Reading substitutions in a minibinder against a DUF6950 protein

The target is a DUF6950 domain-containing protein from Hyphomicrobiales, possibly a single domain of it.

Target sequence: MRETDALDDYLSEERNHPFEWSSRRNGDCQLFLAGWVERIGWPGAGLPWRNRYSNENEARILLGERGGAVSAWCDLLGPPRMGSAARRGDVGQMAVDGWHLGMICTGTMWVIRAGEGGIRFVRPRTEIIVWDVGFS

Starting minibinder: MRRRLTREERYERRRRRALRLGEKLELFSEDEAAAEAASSSSSSASPLAASVEELMRIFGGGFGDNANQ

A model of the two together, with the target as the first chain:
Amino acid sequence: MRETDALDDYLSEERNHPFEWSSRRNGDCQLFLAGWVERIGWPGAGLPWRNRYSNENEARILLGERGGAVSAWCDLLGPPRMGSAARRGDVGQMAVDGWHLGMICTGTMWVIRAGEGGIRFVRPRTEIIVWDVGFS
Amino acid sequence: MRRRLTREERYERRRRRALRLGEKLELFSEDEAAAEAASSSSSSASPLAASVEELMRIFGGGFGDNANQ
Repeated sequence: MRETDALDDYLSEERNHPFEWSSRRNGDCQLFLAGWVERIGWPGAGLPWRNRYSNENEARILLGERGGAVSAWCDLLGPPRMGSAARRGDVGQMAVDGWHLGMICTGTMWVIRAGEGGIRFVRPRTEIIVWDVGFS
Repeated sequence: MRRRLTREERYERRRRRALRLGEKLELFSEDEAAAEAASSSSSSASPLAASVEELMRIFGGGFGDNANQ
């Protein structure tokens, strides 16, 4: 059995937090990722966003000012990787119509912020954009 | 700039979004995820157990879809 790591600790803390558009916590699908990367090497990843919105519409406007989720994550983490398999801890974005769902790689699966239950393990059926965060 | 939606229209948009997300994602429990990480020897995925109501709870109104208020 693998020893507990920082991602296990983060997910254990976060499973008690339902989805919310509160920028004070890691409650939406993008701040969920921000909270993770702050823990492992990007202190302040959430600072441009925290305490800046309290509902979806405000969040959408703020994210749009940054050019959308992909652009915002590129600004923070640099260009996404191509062609390499994601590794545990990497962050991803899956396009859904006109928006993106953020997710964190757990190794063979991904985890998202869920509306009830706090988090949900998933496997995307379509291609996603992945950034290497150097955790694994 | 955008028209207001009725309650029924908002519900239907949330429903369609939840179904679309369910089509793009397989859903797993924490136990299934742990078993899969250790070994893929058992198929414990449960995406078909996710009713429309469950998908809406997982993906309900909080995921980027509500640009049309």

Nothing here comes from experiment: the structures and the effects on binding are all computational predictions.

Q: Would ordering P47A/D65E give me a better binder than the starting design?

A: No, an equivalent one is predicted, so the start remains the running best. Binder loop position 47 makes no lasting contact as proline or alanine. In the same chain, D65 has a backbone hydrogen bond with target E56, whereas E65 merely brings a like charge near it. That normally unfavourable exchange has little apparent cost.

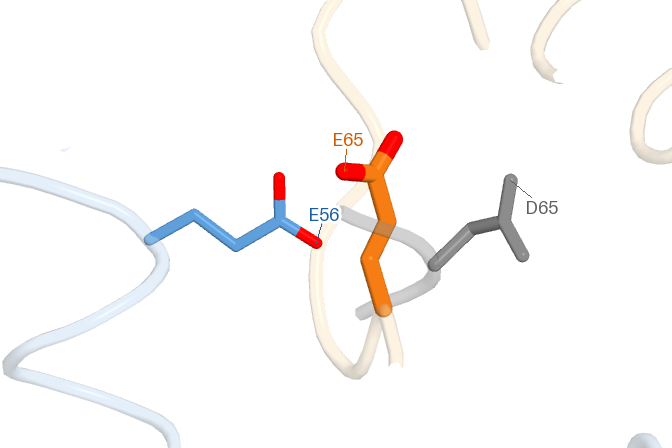
D65E beside target E56, with the old side chain in gray, the new one in orange and the target's residues in blue. Here and below, any dashes link polar atoms that lie close in one sampled model; the discussion ignores those that don't recur across predictions.

Q: Is complex formation favoured or disfavoured by R2N/F63K?

A: Neither, in the model, and the running best stands. R2N removes a binder charge that lies near the target's like-charged R60. The binder's loop residue F63 rests against target F19, C29, W99 and L101, while lysine only grazes target W21. The contacts do not explain why losing this packing is tolerated.

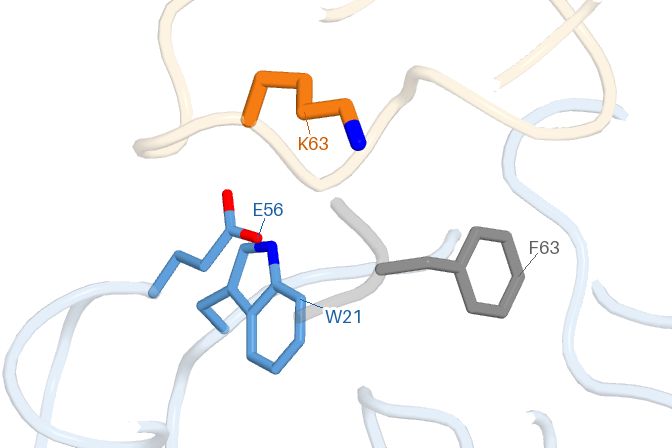
F63K near target W21 and E56, with the old binder laid onto the new pose.

Q: In your opinion, does K24L/E54Q push affinity up or down?

A: Far down, by prediction, and the pair is dropped. In the running best, K24 in the binder's first helix lies against target M94 and pairs backbones with target R125, while E54 in its third helix forms a salt bridge with target R120. Glutamine lacks the charge for that bridge, but the variant cannot be placed reliably, so any explanation is uncertain.

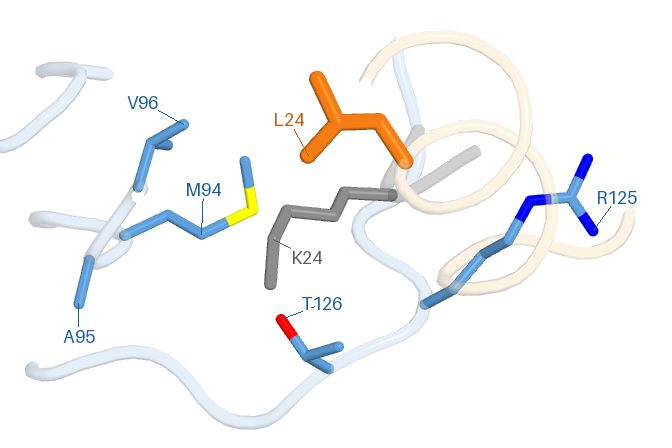
K24L near target M94, V96 and R125, with the variant laid onto the earlier design's pose.

Q: Is E36D/G62Y likely to strengthen binding?

A: Yes, stronger binding is predicted, and this becomes the running best. In the binder's second helix, D36 keeps the glutamate's contact with target M109 and salt bridge with target R123, and adds a hydrogen bond to target T108. In the binder's loop, G62 offers only a backbone hydrogen bond to target W21. Tyrosine settles among target F19, C29, W99, L101 and R113 and hydrogen-bonds to the R113 backbone, taking over much of the binder's F63 site. A ring with a polar tip plausibly suits this largely hydrophobic pocket, though either substitution could contribute.

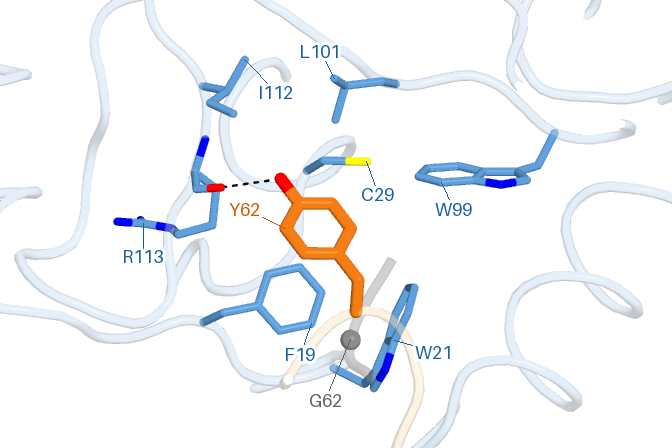
G62Y among target F19, C29, W99, L101 and R113.

Q: Does E26N/F28L compromise binding?

A: Yes, predicted binding is compromised, and neither is kept. Both positions lie on the binder's strand, which still pairs with target F121 and R123 through the backbone. Both new side chains, however, stop resting against R123, and the binder's L25 loses contact with target L101. Smaller side chains may cover the target's strand less well.

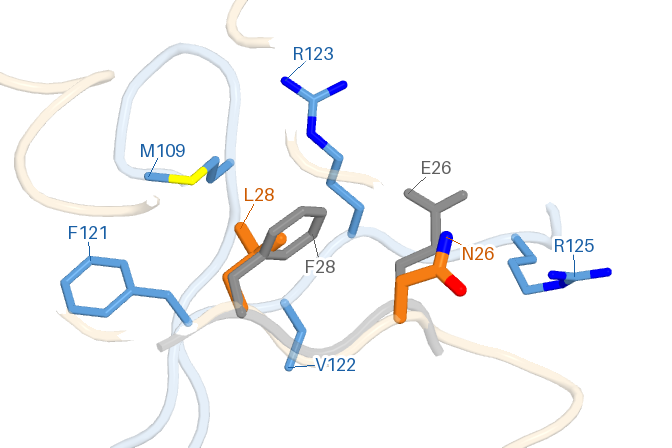
F28L and E26N along target M109, F121, V122, R123 and R125.

Q: What happens to affinity when R17E/F59Q is introduced?

A: Computed affinity falls, so the running best stays. In the binder's first helix, R17 has no persistent contact at this stage, and glutamate only brushes target R60. In its third helix, F59 leans on target I112, a hydrophobic contact that polar glutamine gives up. The binder's L21 and L25 also lose target W99 and L101, so the effect may extend beyond the substituted sites.

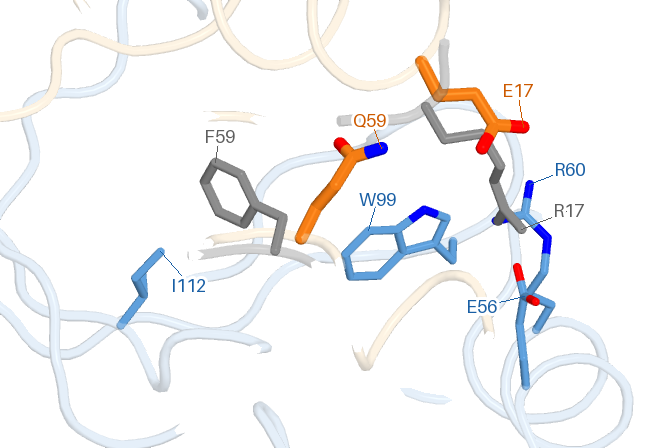
R17E and F59Q with target E56, R60, W99 and I112.

Q: Would ordering E30D/D36A give me a better binder than I have now?

A: Yes, a better one is predicted, and it becomes the running best. Both sit in the binder's second helix. D30 preserves the salt bridge with target R15 on a shorter side chain. A36 gives up the aspartate's bonds to target T108 and R123 and only skims them and M109. Those bonds seem dispensable, and alanine's liking for helices might help, but the contacts do not explain the gain.

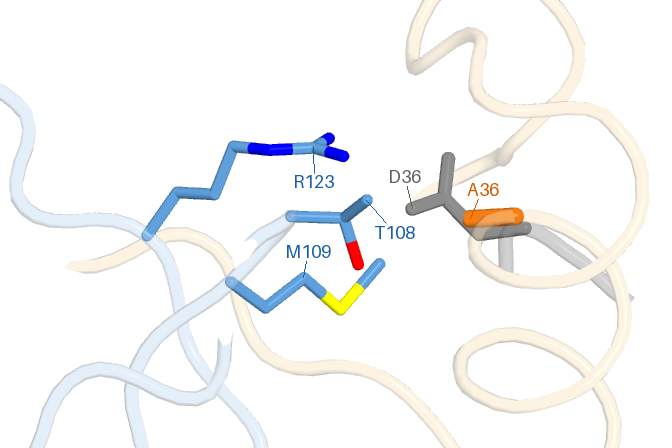
D36A beside target T108, M109 and R123.

Q: Is complex formation favoured or disfavoured by E26F/D31E?

A: Disfavoured, in the model, and the pair is set aside. The binder's strand residue E26 now forms a salt bridge with target R125. Phenylalanine lies against target R123 and R125 but cannot pair with their charge, and the binder's L25 loses target L101 and P124. Binder position 31 has no regular partner either way, making position 26 the likelier cause.

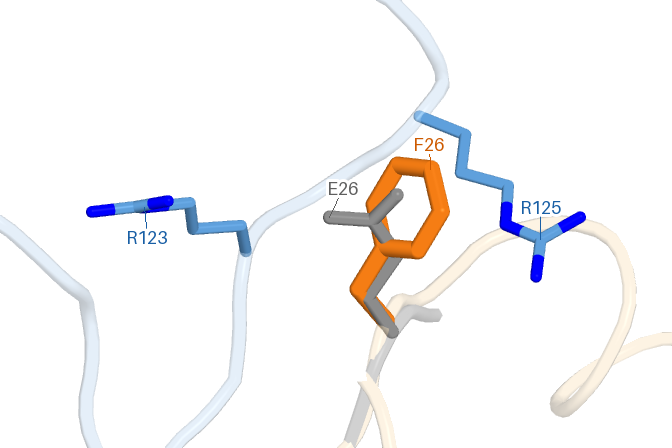
E26F against target R123 and R125.

Q: Which way do you think E26D/Y62Q pushes affinity?

A: Down, by prediction, so it is not carried forward. On the binder's strand, D26 retains the salt bridge with target R125. In its loop, Q62 keeps the hydrogen bond to the target's R113 backbone and the contact with F19, but no longer reaches target C29, W99 or L101. This suggests that the pocket needs the ring's bulk as well as a hydrogen bond.

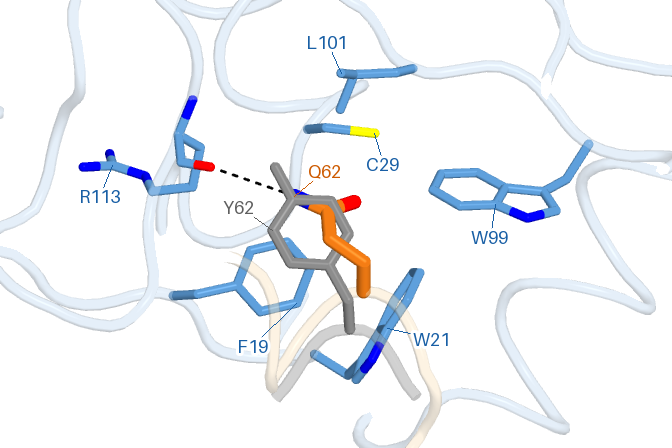
Y62Q among target F19, C29, W99, L101 and R113.

Q: Is F28Y/G61P likely to strengthen binding?

A: No, it is predicted to be neutral, and the running best is unchanged. On the binder's strand, Y28 covers target M109, F121, V122 and R123 as phenylalanine does, and adds a backbone hydrogen bond with target R120. In the binder's loop, P61 keeps the glycine's backbone bond with target W21 and also meets target F19. The extra contacts bring no evident net benefit.

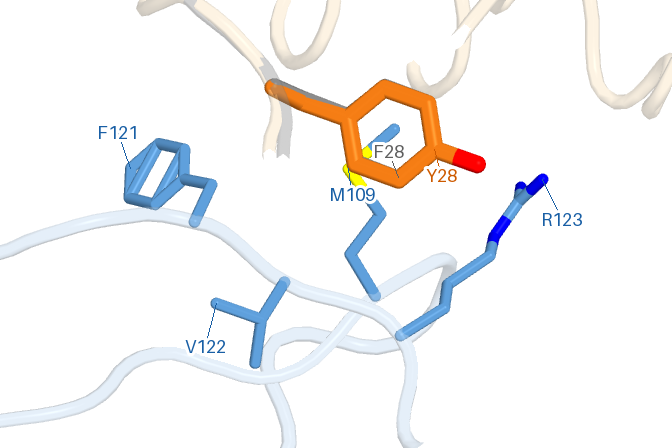
F28Y against target M109, F121, V122 and R123.

Q: Does E23A/E26D compromise binding?

A: It doesn't; predicted binding strengthens, giving a new running best. In the binder's first helix, A23 keeps the backbone hydrogen bond with target R125, which needs no glutamate side chain. On its strand, D26 forms salt bridges with both target R123 and R125, where E26 bridges only to R125. The binder's S42 also gains a hydrogen bond to R123. The shorter acid may fit better between the arginines, but E26D also appeared in a weaker design alongside Y62Q, so the credit belongs to the pair.

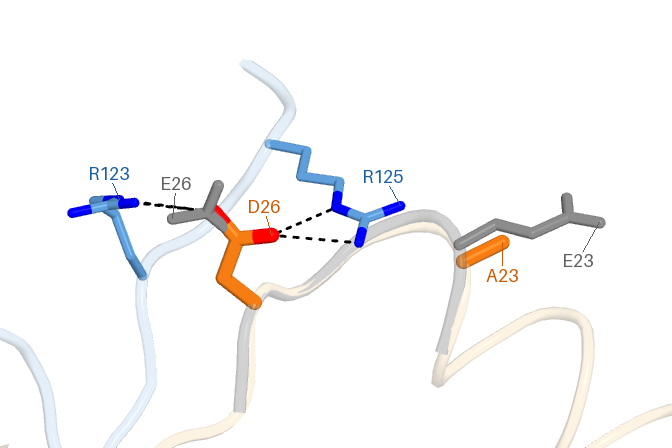
E26D and E23A beside target R123 and R125.

Q: What happens to affinity when D30R/A37F is introduced?

A: Computed affinity falls sharply, and both are discarded. In the binder's second helix, D30R turns the salt bridge with target R15 into a meeting of positive charges. Further along that helix, A37 just grazes target T108, while phenylalanine reaches the target's R2. Repulsion is a plausible cause, though the added bulk may matter too.

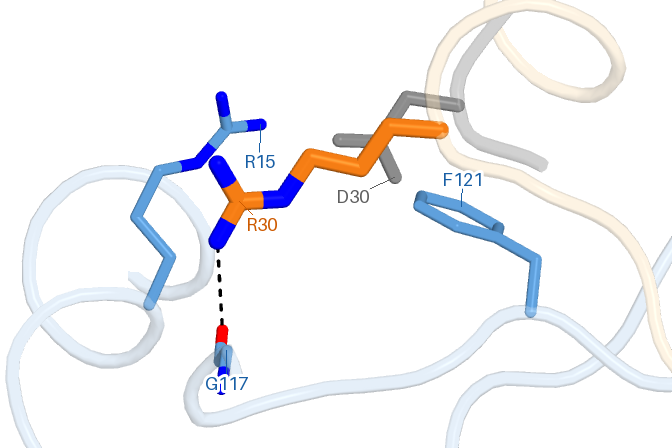
D30R near target R15, G117 and F121.

Q: Would ordering R20E/L25M give me a better binder?

A: No, a worse one is predicted, so the running best holds. Reversing the charge at R20, in the binder's first helix, removes its salt bridge with target D97. The binder's strand residue L25 nestles among target M94, L101, V122 and P124, with a backbone hydrogen bond to R125; methionine keeps only L101 and V122. Branched leucine may fill this hollow better, but either loss could account for the result.

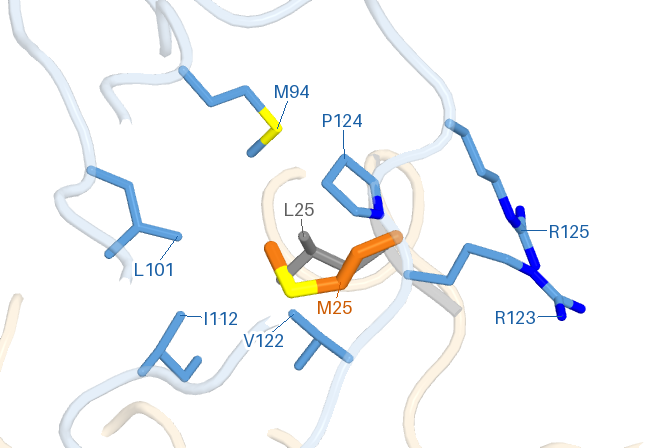
L25M among target M94, L101, V122, P124 and R125.

Q: Is complex formation favoured or disfavoured by G22A/G61P?

A: Disfavoured, in the model, and neither is adopted. G22, in the binder's first helix, lightly touches target R125, and alanine makes no lasting contact. The binder's P61 again meets target F19, while its L27 loses target V122. Because G61P was tolerated in an earlier round, suspicion leans toward G22A: glycine may allow a backbone shape needed on the way into the strand.

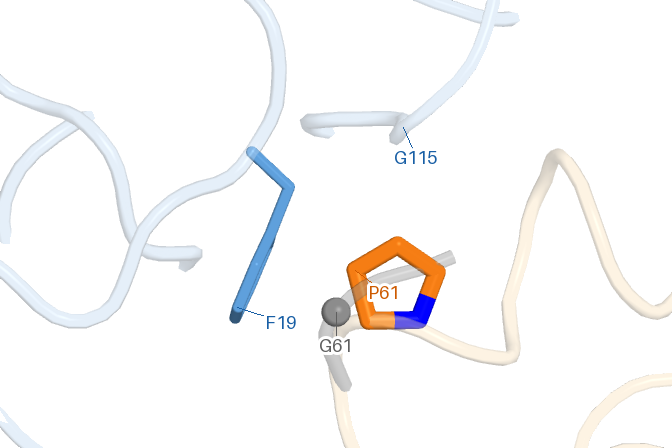
G61P near target F19 and G115.

Q: Would you say L27M/R57F pushes affinity up or down?

A: Far down, by prediction, and the pair is dropped. The binder's strand residue L27 sits against target V122, which methionine only brushes. R57, in the binder's third helix, holds target E116 through packing, a backbone hydrogen bond and a salt bridge. Uncharged phenylalanine retains only the packing. Both sites lose contact, so neither can take the blame alone.

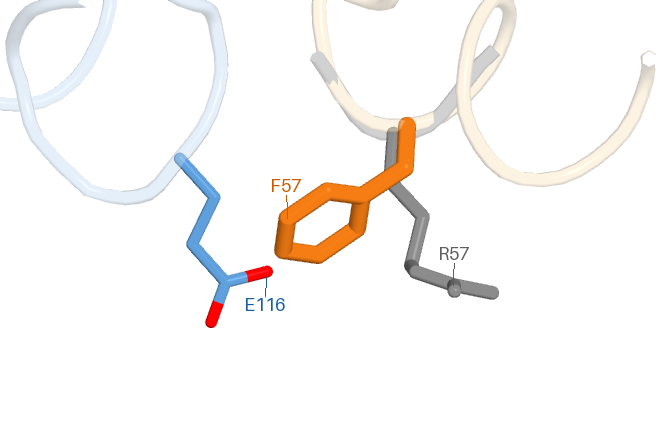
R57F beside target E116.

Q: Is D30Y/R57K likely to strengthen binding?

A: No, much weaker binding is predicted, and the running best stays. The binder's Y30 lies against target R15 and F121 but forfeits the salt bridge with R15. Its K57 keeps the backbone bond and packing with target E116, yet loses that salt bridge despite being positive. Arginine's reach and broad charged tip may matter here, although the loss at position 30 could also explain the fall.

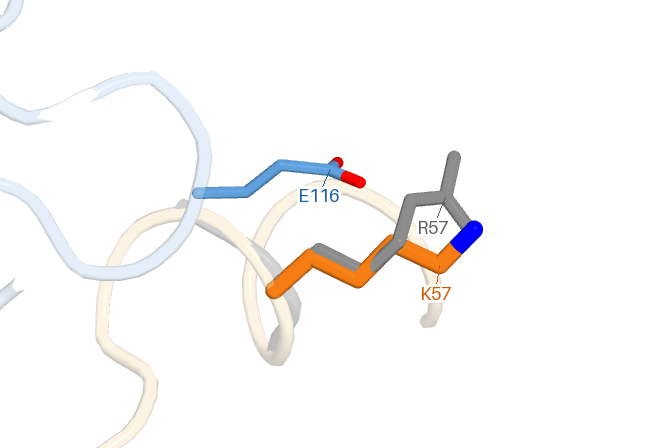
R57K beside target E116.

Q: Does A23Y/F59I compromise binding?

A: Yes, predicted binding is severely compromised, and neither is kept. The binder's Y23 loses the alanine's backbone hydrogen bond with target R125. Its F59 by now only skims target I112, and isoleucine has no regular contact. The binder's L21 also loses target W99, and its L25 loses target L101 and P124. A bulky ring at 23 may unsettle this region, or the branched isoleucine may disturb the third helix.

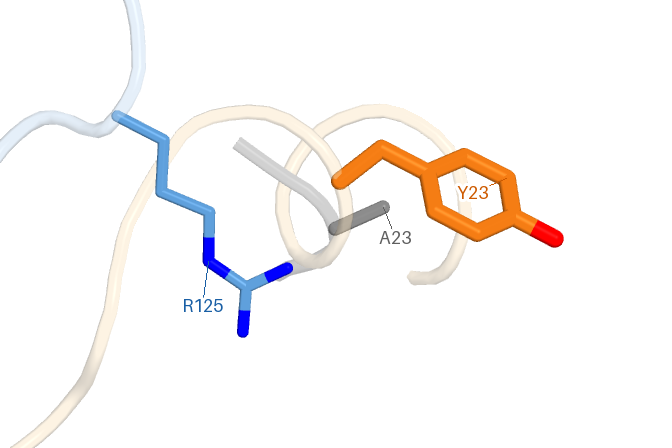
A23Y beside target R125.

The overall best is the design from the E23A/E26D round. It carries E23A/E26D/E30D/E36A/G62Y relative to the start and is predicted to bind far better, with a confidently modelled interface.

Final sequence: MRRRLTREERYERRRRRALRLGAKLDLFSDDEAAAAAASSSSSSASPLAASVEELMRIFGGYFGDNANQ

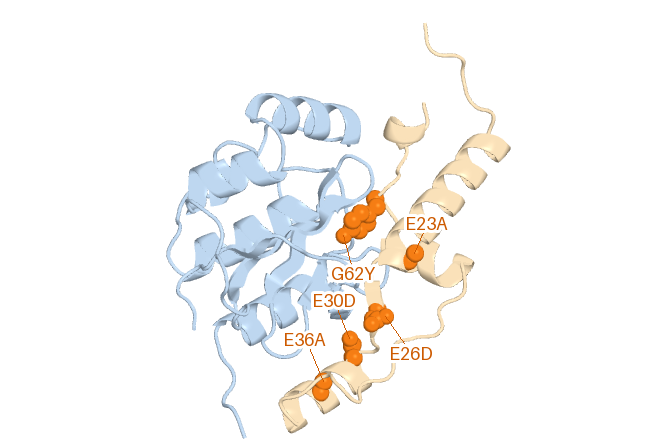
The whole final complex, with the target in pale blue, the binder in pale orange and side chains that differ from the start as orange spheres.

The predictions favour a binder strand that pairs with the target's backbone from F121 to R125, with leucine at binder positions 25 and 27 and an aromatic ring at 28. They also favour tyrosine at binder position 62, filling the pocket of target F19, C29, W99 and L101 while bonding to the R113 backbone.

Around this core, they favour complementary charges: binder D26 for target R123 and R125, binder D30 for target R15, binder R57 for target E116 and binder R20 for target D97. Alanine serves at binder positions 23 and 36, and binder G22, K24, E54 and F59 are safest left alone.

The predictions count against removing or reversing those paired charges, swapping binder R57 even for lysine, placing a bulky ring at binder position 23 and giving up the ring at 62. Since every round changes two residues, these preferences for single positions remain inferences.